Designing a minibinder against a Uma2 family endonuclease

A phenylalanine on a loop is the most distinctive feature of this site on the target, a Uma2 family endonuclease from Cyanophyceae. It lies between two different kinds of surface: a β-strand whose backbone can pair with a strand from a partner, and a set of helices rich in leucine and isoleucine, dotted with charged residues. The binder is a small protein with one strand and three helices, and it touches all of these at once.

Target sequence: MNLSTDPPPDLIIEVDLTSPSTNRFVIYKSLGVPEIWRYLGETVQFVQLQNGEYVICEYSNTFPIVSAEIINQFLQMAQTEDDMTIIDALRVWVREKLRSPSATEQ
Starting binder sequence: SSKVIVFRKPNLEEAKEDIKELLEEQDLEDEVFEKLLSELASSEDSEEAEDALVAVVFKLILTLIRKNVNN

Folding the sequences together gives this model.
Amino acid sequence: MNLSTDPPPDLIIEVDLTSPSTNRFVIYKSLGVPEIWRYLGETVQFVQLQNGEYVICEYSNTFPIVSAEIINQFLQMAQTEDDMTIIDALRVWVREKLRSPSATEQ
Amino acid sequence: SSKVIVFRKPNLEEAKEDIKELLEEQDLEDEVFEKLLSELASSEDSEEAEDALVAVVFKLILTLIRKNVNN
């Protein structure tokens, strides 16, 4: 990806636990990347750009029906189930969530 | 290494091509990805296409986590 000439991303997902560079977040902020999902070693954290800083958020703006809690539940299931089983379960959950009027509210 | 996913979602066809390109560049293709991308391609401007895309993104996360553990 060429960040100087391409449209800015809607979402960046970082899985790198060994990345030494907080400089990537400075670059993302300067590009105005609105949402980042960070893998923290066991869980994924969503952060969103608000007033020049990234703030932890529970729900994705890129995929509004997706929450960090749900992503992490399916990541935990993946430790004991094969990929297709987990993916099928996720697809069912997404479909049922779209039909539920308030299932995402805590 | 392939530990960062950059995603743009201006429309579903562009998202599909971006994902295909990413999988090829990082040698991540497998039968699960092929099935999910086929489902995305057969979906029309609908919630089904969005659901399929969410499943692809989740599979990408799983794949990268597993590769990161092996390093």

That phenylalanine is the target's F63. In the starting design it meets the binder's F7, K9, L53, V54 and V57. Nearby, binder strand 1 pairs backbone to backbone with the target's D10, L11, I13 and V15. Binder helix 3 places F58 among the target's I71, F74, L75, I86 and L90, while K59 and R66 form salt bridges with the target's D83. On binder helix 2, E39 does the same with the target's R91.

The structures are models, and every effect on binding described here comes from a computed score of the interface, not from an experiment. Below, "the baseline" is the best design so far, and each variant is built from it.

The first variant is I65L + N68M, two changes on binder helix 3. Recognition of the target is predicted to be intact, about level with the baseline, which stays as it was. I65 touches the target's V15, Y39 and L75; leucine keeps V15 and Y39 but loses L75. N68 only grazes the target near V15 and L17, and methionine makes firmer contact with both. A plausible reading is that the small loss and the small gain offset each other.

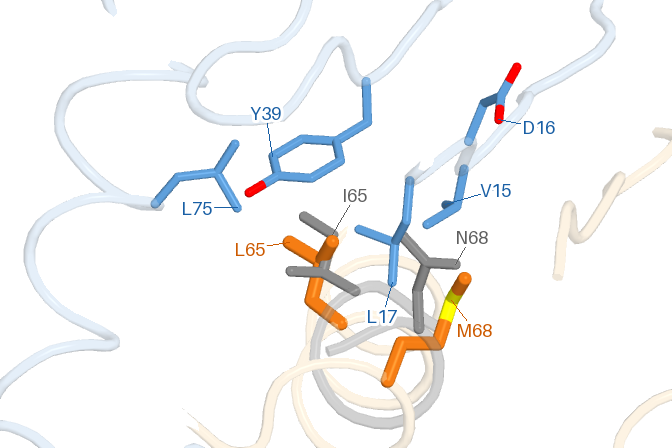
I65L and N68M on the binder, old side chains in gray and new ones in orange, near the target's V15, D16, L17, Y39 and L75 in blue. Throughout, dashed lines are the polar contacts of just the one model drawn; the discussion ignores those that don't recur across predictions.

Next comes L64A + I65M, neighbors on helix 3. This binder is predicted to be tighter than the baseline, and both changes are carried forward. The smaller alanine at 64 still touches the target's V15. M65 gives up V15, keeps Y39 and L75, and adds A78. Methionine's longer side chain probably helps it get to A78, though the pair was tested together and the gain can't be assigned to either change.

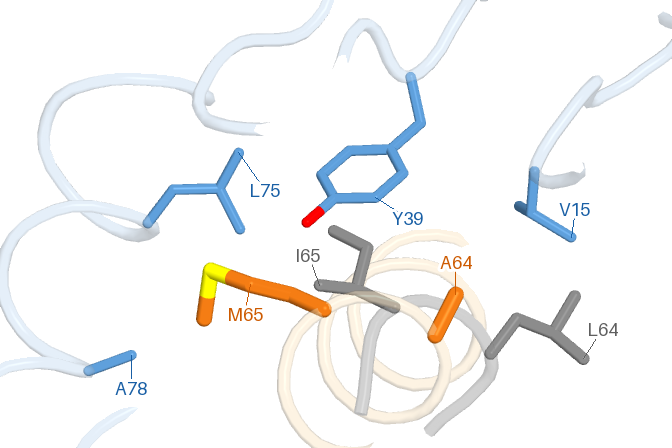
L64A and I65M on the binder, with the target's V15, Y39, L75 and A78.

The K3I + L60F variant changes one residue on strand 1 and one on helix 3. With it, the binder is predicted to grip the target about the same, and the baseline stands. Residue 3 pairs with the target's V15 through its backbone, and that pairing survives the switch from lysine to isoleucine, presumably because it doesn't depend on the side chain. Residue 60 has no steady contact with the target as leucine or as phenylalanine.

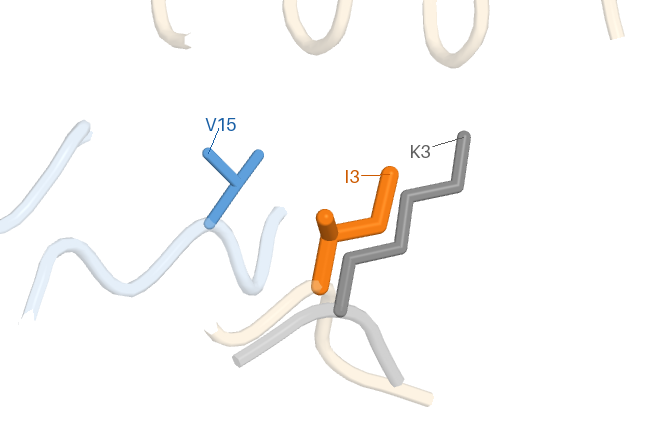
K3I on the binder's strand 1, beside the target's V15.

The K3I + F58Y + K59L + N68K variant keeps the strand change and adds three on helix 3. Its affinity for the target is predicted to fall, and by a large margin, so nothing is carried forward. In the baseline, F58 sits against the target's I71, F74, L75, I86, I87 and L90, K59 forms a salt bridge with D83, and N68 touches L17. The model can't place the variant with confidence, so there are no new contacts to read. One likely factor is tyrosine's hydroxyl, a polar group in greasy surroundings, but K59L also removes the charge that pairs with D83, and the changes can't be separated.

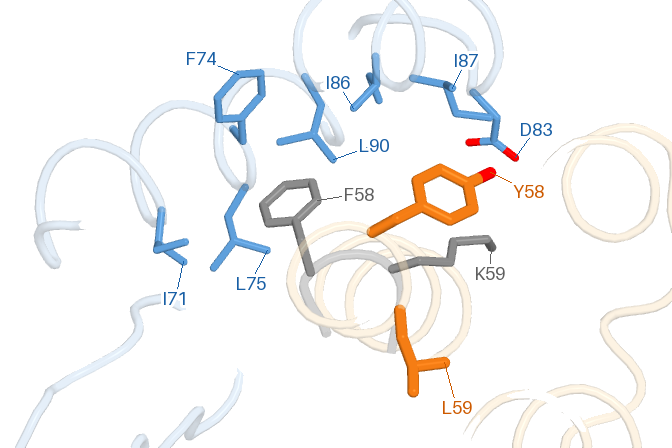
F58Y and K59L on the binder's helix 3, near the target's I71, F74, L75, D83, I86, I87 and L90.

The I5F + A64P variant alters strand 1 and helix 3. In terms of binding the target, it is presumably on par with the baseline, which is kept. F5 keeps both the backbone pairing with the target's I13 and the side-chain contact there, and P64 still touches V15. Elsewhere, the binder's S1 and S2 gain hydrogen bonds to the target's L17 and R24, while I61 loses W37 and L62 loses I86. These gains and losses may roughly cancel.

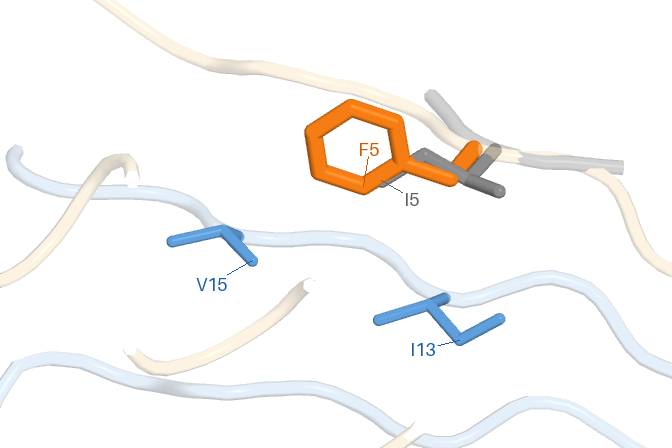
I5F on the binder's strand 1, with the target's I13 and V15.

The V4A + E31K + E39K + F58A variant spreads its changes over strand 1, helix 2 and helix 3. Recognition of the target is predicted to be much poorer, and the baseline remains. V4 only brushes the target around I12, I13 and E14; E31 touches M84; E39 holds its salt bridge with R91; F58 fills the same greasy patch as before. Again the model settles on no reliable placement. E39K probably hurts, since it sets a positive charge where a negative one had paired with the target's R91. F58A also strips away a large aromatic side chain, so the blame can't be divided.

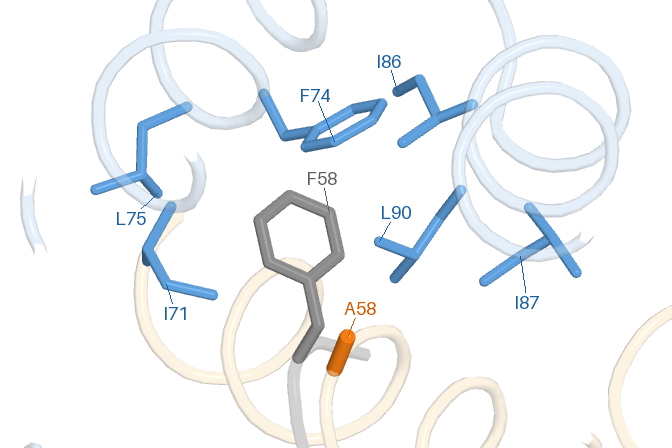
F58A on the binder's helix 3, near the target's I71, F74, L75, I86, I87 and L90.

The V32A + N68D variant trims a residue on helix 2 and adds a charge on helix 3. This binder is likely looser than the baseline, by prediction, and neither change is kept. V32 touches the target's D83, M84 and I87, and alanine holds on to M84 alone. D68 has only a faint brush with the target where N68 had touched L17. Alanine's smaller side chain is a reasonable explanation for the lost contacts at 32, though not proof that this change alone causes the drop.

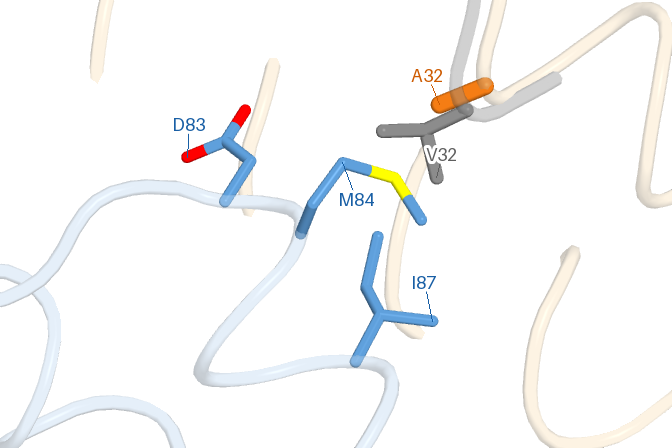
V32A on the binder's helix 2, with the target's D83, M84 and I87.

The I5Y + V6E + V32I + V57L variant has two changes on strand 1, one on helix 2 and one on helix 3. With these, the binder is predicted to grip the target better, and all four are carried forward. Y5 keeps its backbone pairing and contact with the target's I13 and also touches V15, which fits tyrosine's greater size. E6 meets M1 as well as P9. I32 keeps the contacts V32 had with D83, M84 and I87. L57 stays on F63 but, in this model, lets go of I13 and W37. Which of the four matters most is unknown.

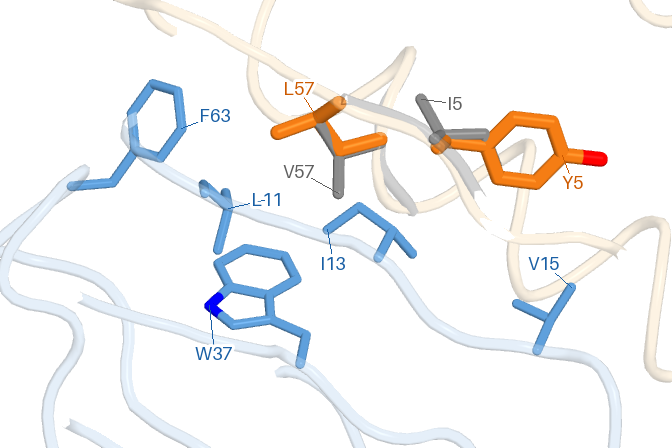
I5Y and V57L on the binder, with the target's L11, I13, V15, W37 and F63.

The S2K + I61F variant changes the binder's first loop and helix 3. Its affinity for the target is predicted to fall, and the baseline stays. S2 touches the target's D16, but K2 has no steady contact. I61 already meets I13, Y39, V44 and L75, and F61 keeps all of these while adding V15 and W37. The contacts don't explain the weaker prediction: the larger ring touches more of the target, yet the variant still ranks lower.

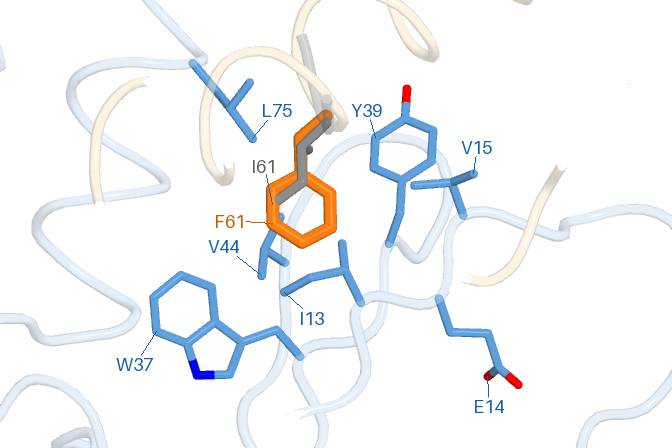
I61F on the binder's helix 3, near the target's I13, E14, V15, W37, Y39, V44 and L75.

The V4T + L60F variant changes one residue on strand 1 and one on helix 3. In terms of binding the target, it is presumably far inferior to the baseline, which is unchanged. V4 has only light contact with the target's I12, I13, E14, R24 and Y28, and L60 barely reaches V15. The variant has no dependable modelled placement, and such faint contacts don't account for so large a predicted loss.

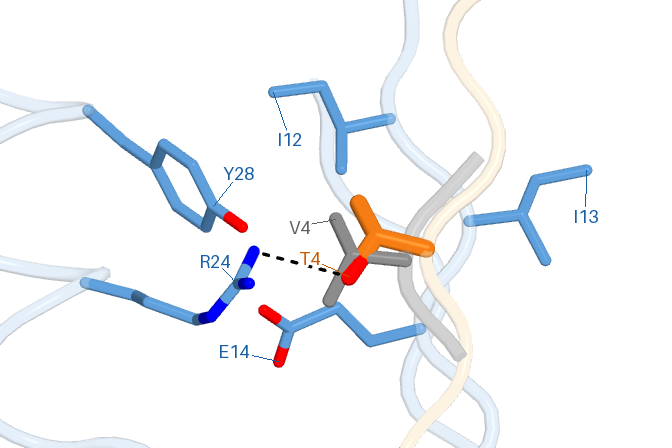
V4T on the binder's strand 1, with the target's I12, I13, E14, R24 and Y28.

K3I + L60F returns, now on the updated baseline. Recognition of the target is predicted to be much poorer, and the baseline holds. The same pair made little difference on the earlier baseline, before Y5, E6, I32 and L57 were in place. K3 still pairs with the target's V15 through its backbone and now touches it with its side chain too, but the variant can't be placed confidently. The contacts don't show why the outcome changes; it appears to depend on the surrounding sequence.

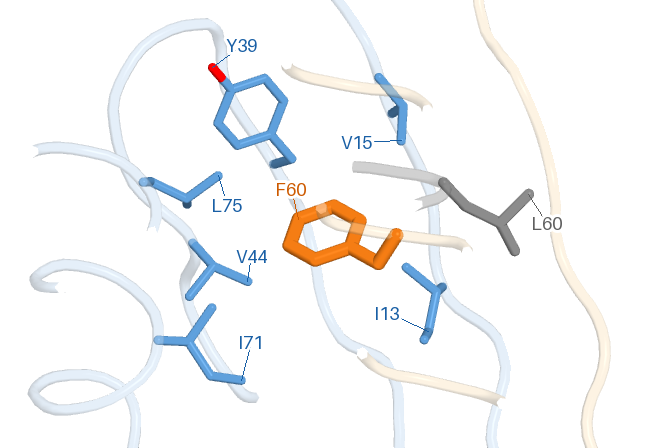
L60F on the binder's helix 3, near the target's I13, V15, Y39, V44, I71 and L75.

The S2R + K3R + R8G + E50D variant changes the first loop, strand 1, the loop after it and helix 3. This binder is predicted to be far looser than the baseline, and none of the changes is kept. In the baseline, S2 touches the target's D16, K3 pairs with V15, R8 rests against P7 and P9, and E50 meets F63 and L98. No trustworthy placement emerges for the variant. Glycine has no side chain to offer the two prolines, which may contribute, but four changes at once leave the cause open.

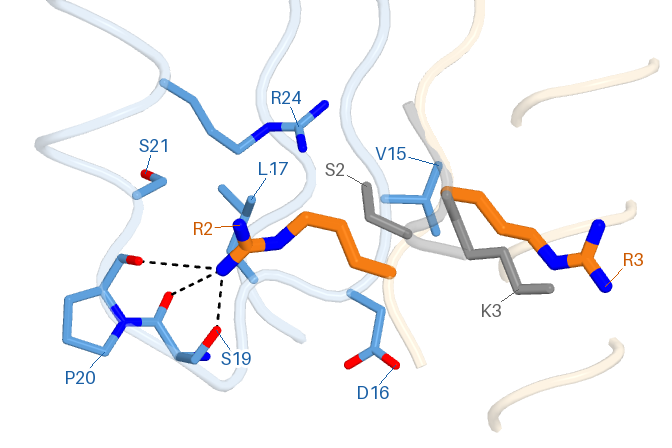
S2R and K3R on the binder, near the target's V15, D16, L17, S19, P20, S21 and R24.

The K3H + V4Y + Y5L + K9N variant changes strand 1 and the loop that follows. With it, the binder is predicted to grip the target far worse, and the baseline stays. The backbone pairings with the target's V15, I13 and D10 all persist. V4Y even gains contact with I12 and E14. Y5L, however, loses side-chain contact with I13 and V15, and K9N loses its side-chain hydrogen bond to the backbone of T62 along with its contacts to T62 and F63. Asparagine is shorter than lysine, which probably explains the loss at 9.

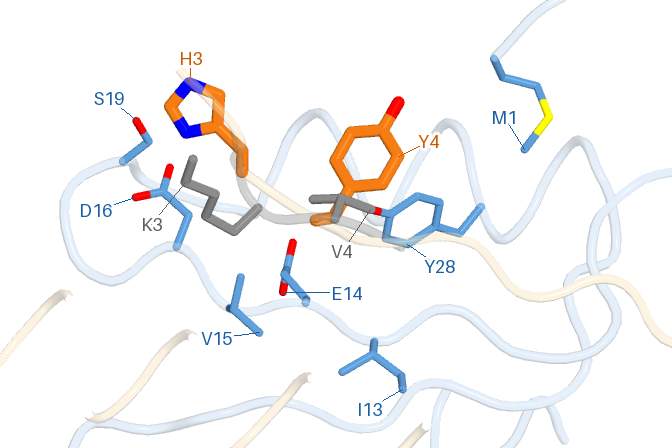
K3H and V4Y on the binder's strand 1, near the target's M1, I13, E14, V15, D16, S19 and Y28.

The S2R + K9W variant changes two loop residues. Its affinity for the target is predicted to rise, and both changes are carried forward. R2 touches the target's D16, as S2 did. W9 keeps the backbone hydrogen bond to D10 and the contacts with T62 and F63, while giving up lysine's side-chain hydrogen bond to T62. A large aromatic side chain plausibly suits F63 well. There are blemishes: the binder's E14 now lies near the target's D10, and its D30 near D83, both pairs of like charge.

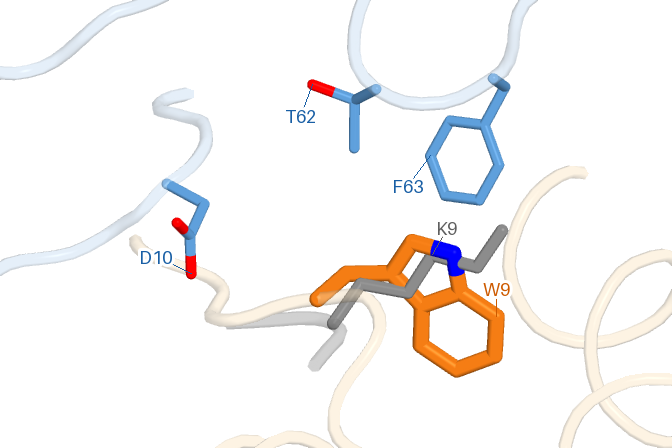
K9W on the binder's loop, with the target's D10, T62 and F63.

The S1H + Y5L + I32N + L57V variant touches the first loop, strand 1, helix 2 and helix 3. In terms of binding the target, it is presumably far inferior to the baseline, which is retained. Residue 1 has no steady contact either way. L5 keeps the backbone pairing and touches I13. N32 retains M84 but loses D83 and I87, and V57 keeps I13 and W37 but loses F63. Asparagine's polar side chain is probably a poor match for M84 and I87, though its share of the loss can't be isolated.

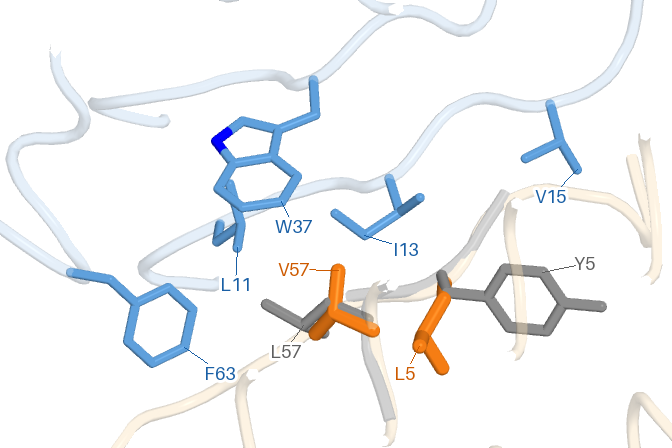
Y5L and L57V on the binder, with the target's L11, I13, V15, W37 and F63.

V4T + L60F is tried again, now with R2 and W9 in the baseline. Recognition of the target is predicted to be much poorer, and the baseline stays. V4 and L60 still make only faint contact, and the variant again lacks a confident placement. The result matches the earlier test of this pair, and the contacts still don't explain it.

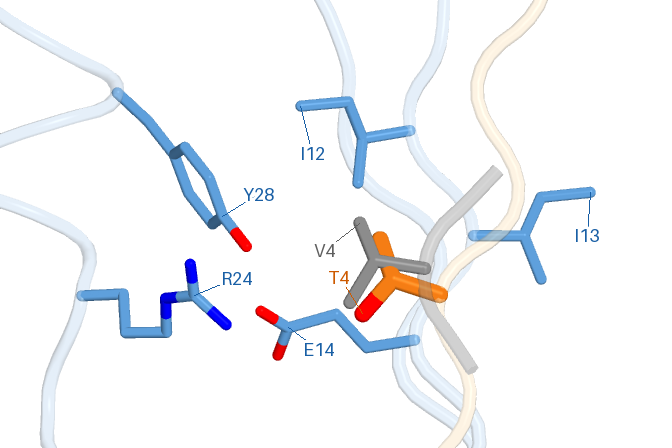
V4T on the binder's strand 1, with the target's I12, I13, E14, R24 and Y28, on the later baseline.

The best design overall is therefore the one that reached the baseline with S2R + K9W. It also carries I5Y, V6E, V32I, V57L, L64A and I65M, and it is predicted to bind far better than the starting design.

Final binder sequence: SRKVYEFRWPNLEEAKEDIKELLEEQDLEDEIFEKLLSELASSEDSEEAEDALVAVLFKLILTAMRKNVNN

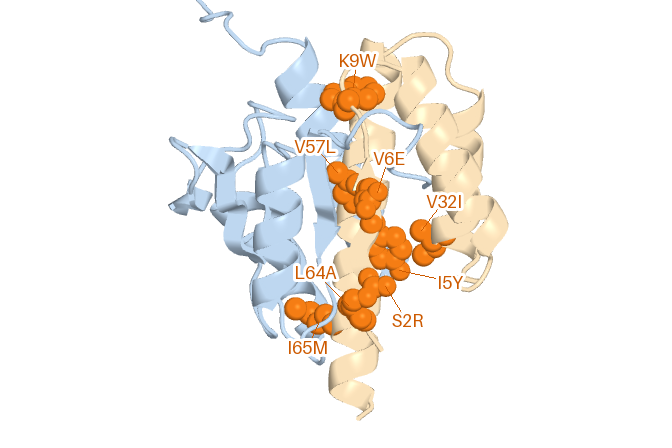
The whole final complex, target in pale blue and binder in pale orange, with the side chains that differ from the start shown as orange spheres.

What does this target want from a binder? First, the predictions favor a strand that pairs with the target's D10, L11, I13 and V15. Backbone pairing alone isn't enough, since K3H + V4Y + Y5L + K9N keeps much of it and still ranks far lower. At 5, tyrosine is in the best design, phenylalanine was neutral on an earlier baseline, and both variants with leucine fell, always alongside other changes. V4 is best left alone: alanine, threonine and tyrosine all appeared in much weaker variants, though never by themselves.

At 9, near F63, tryptophan is favored, while the shorter asparagine came with a large loss. On helix 3, the predictions favor a large, nonpolar aromatic at 58, against I71, F74, L75, I86, I87 and L90; leucine at 57; isoleucine at 61; a small residue at 64; and methionine at 65. At 32 on helix 2, a branched, greasy side chain suits M84 and I87 better than alanine or asparagine.

Charges should complement the target: positive at 59 and 66 for D83, negative at 39 and 51 for R91, with 51 also pairing with R95. The things to avoid are reversing the charge at 39, removing it at 59, and shrinking F58 or making it polar. Since these were tested in combination, they are cautions, not settled rules.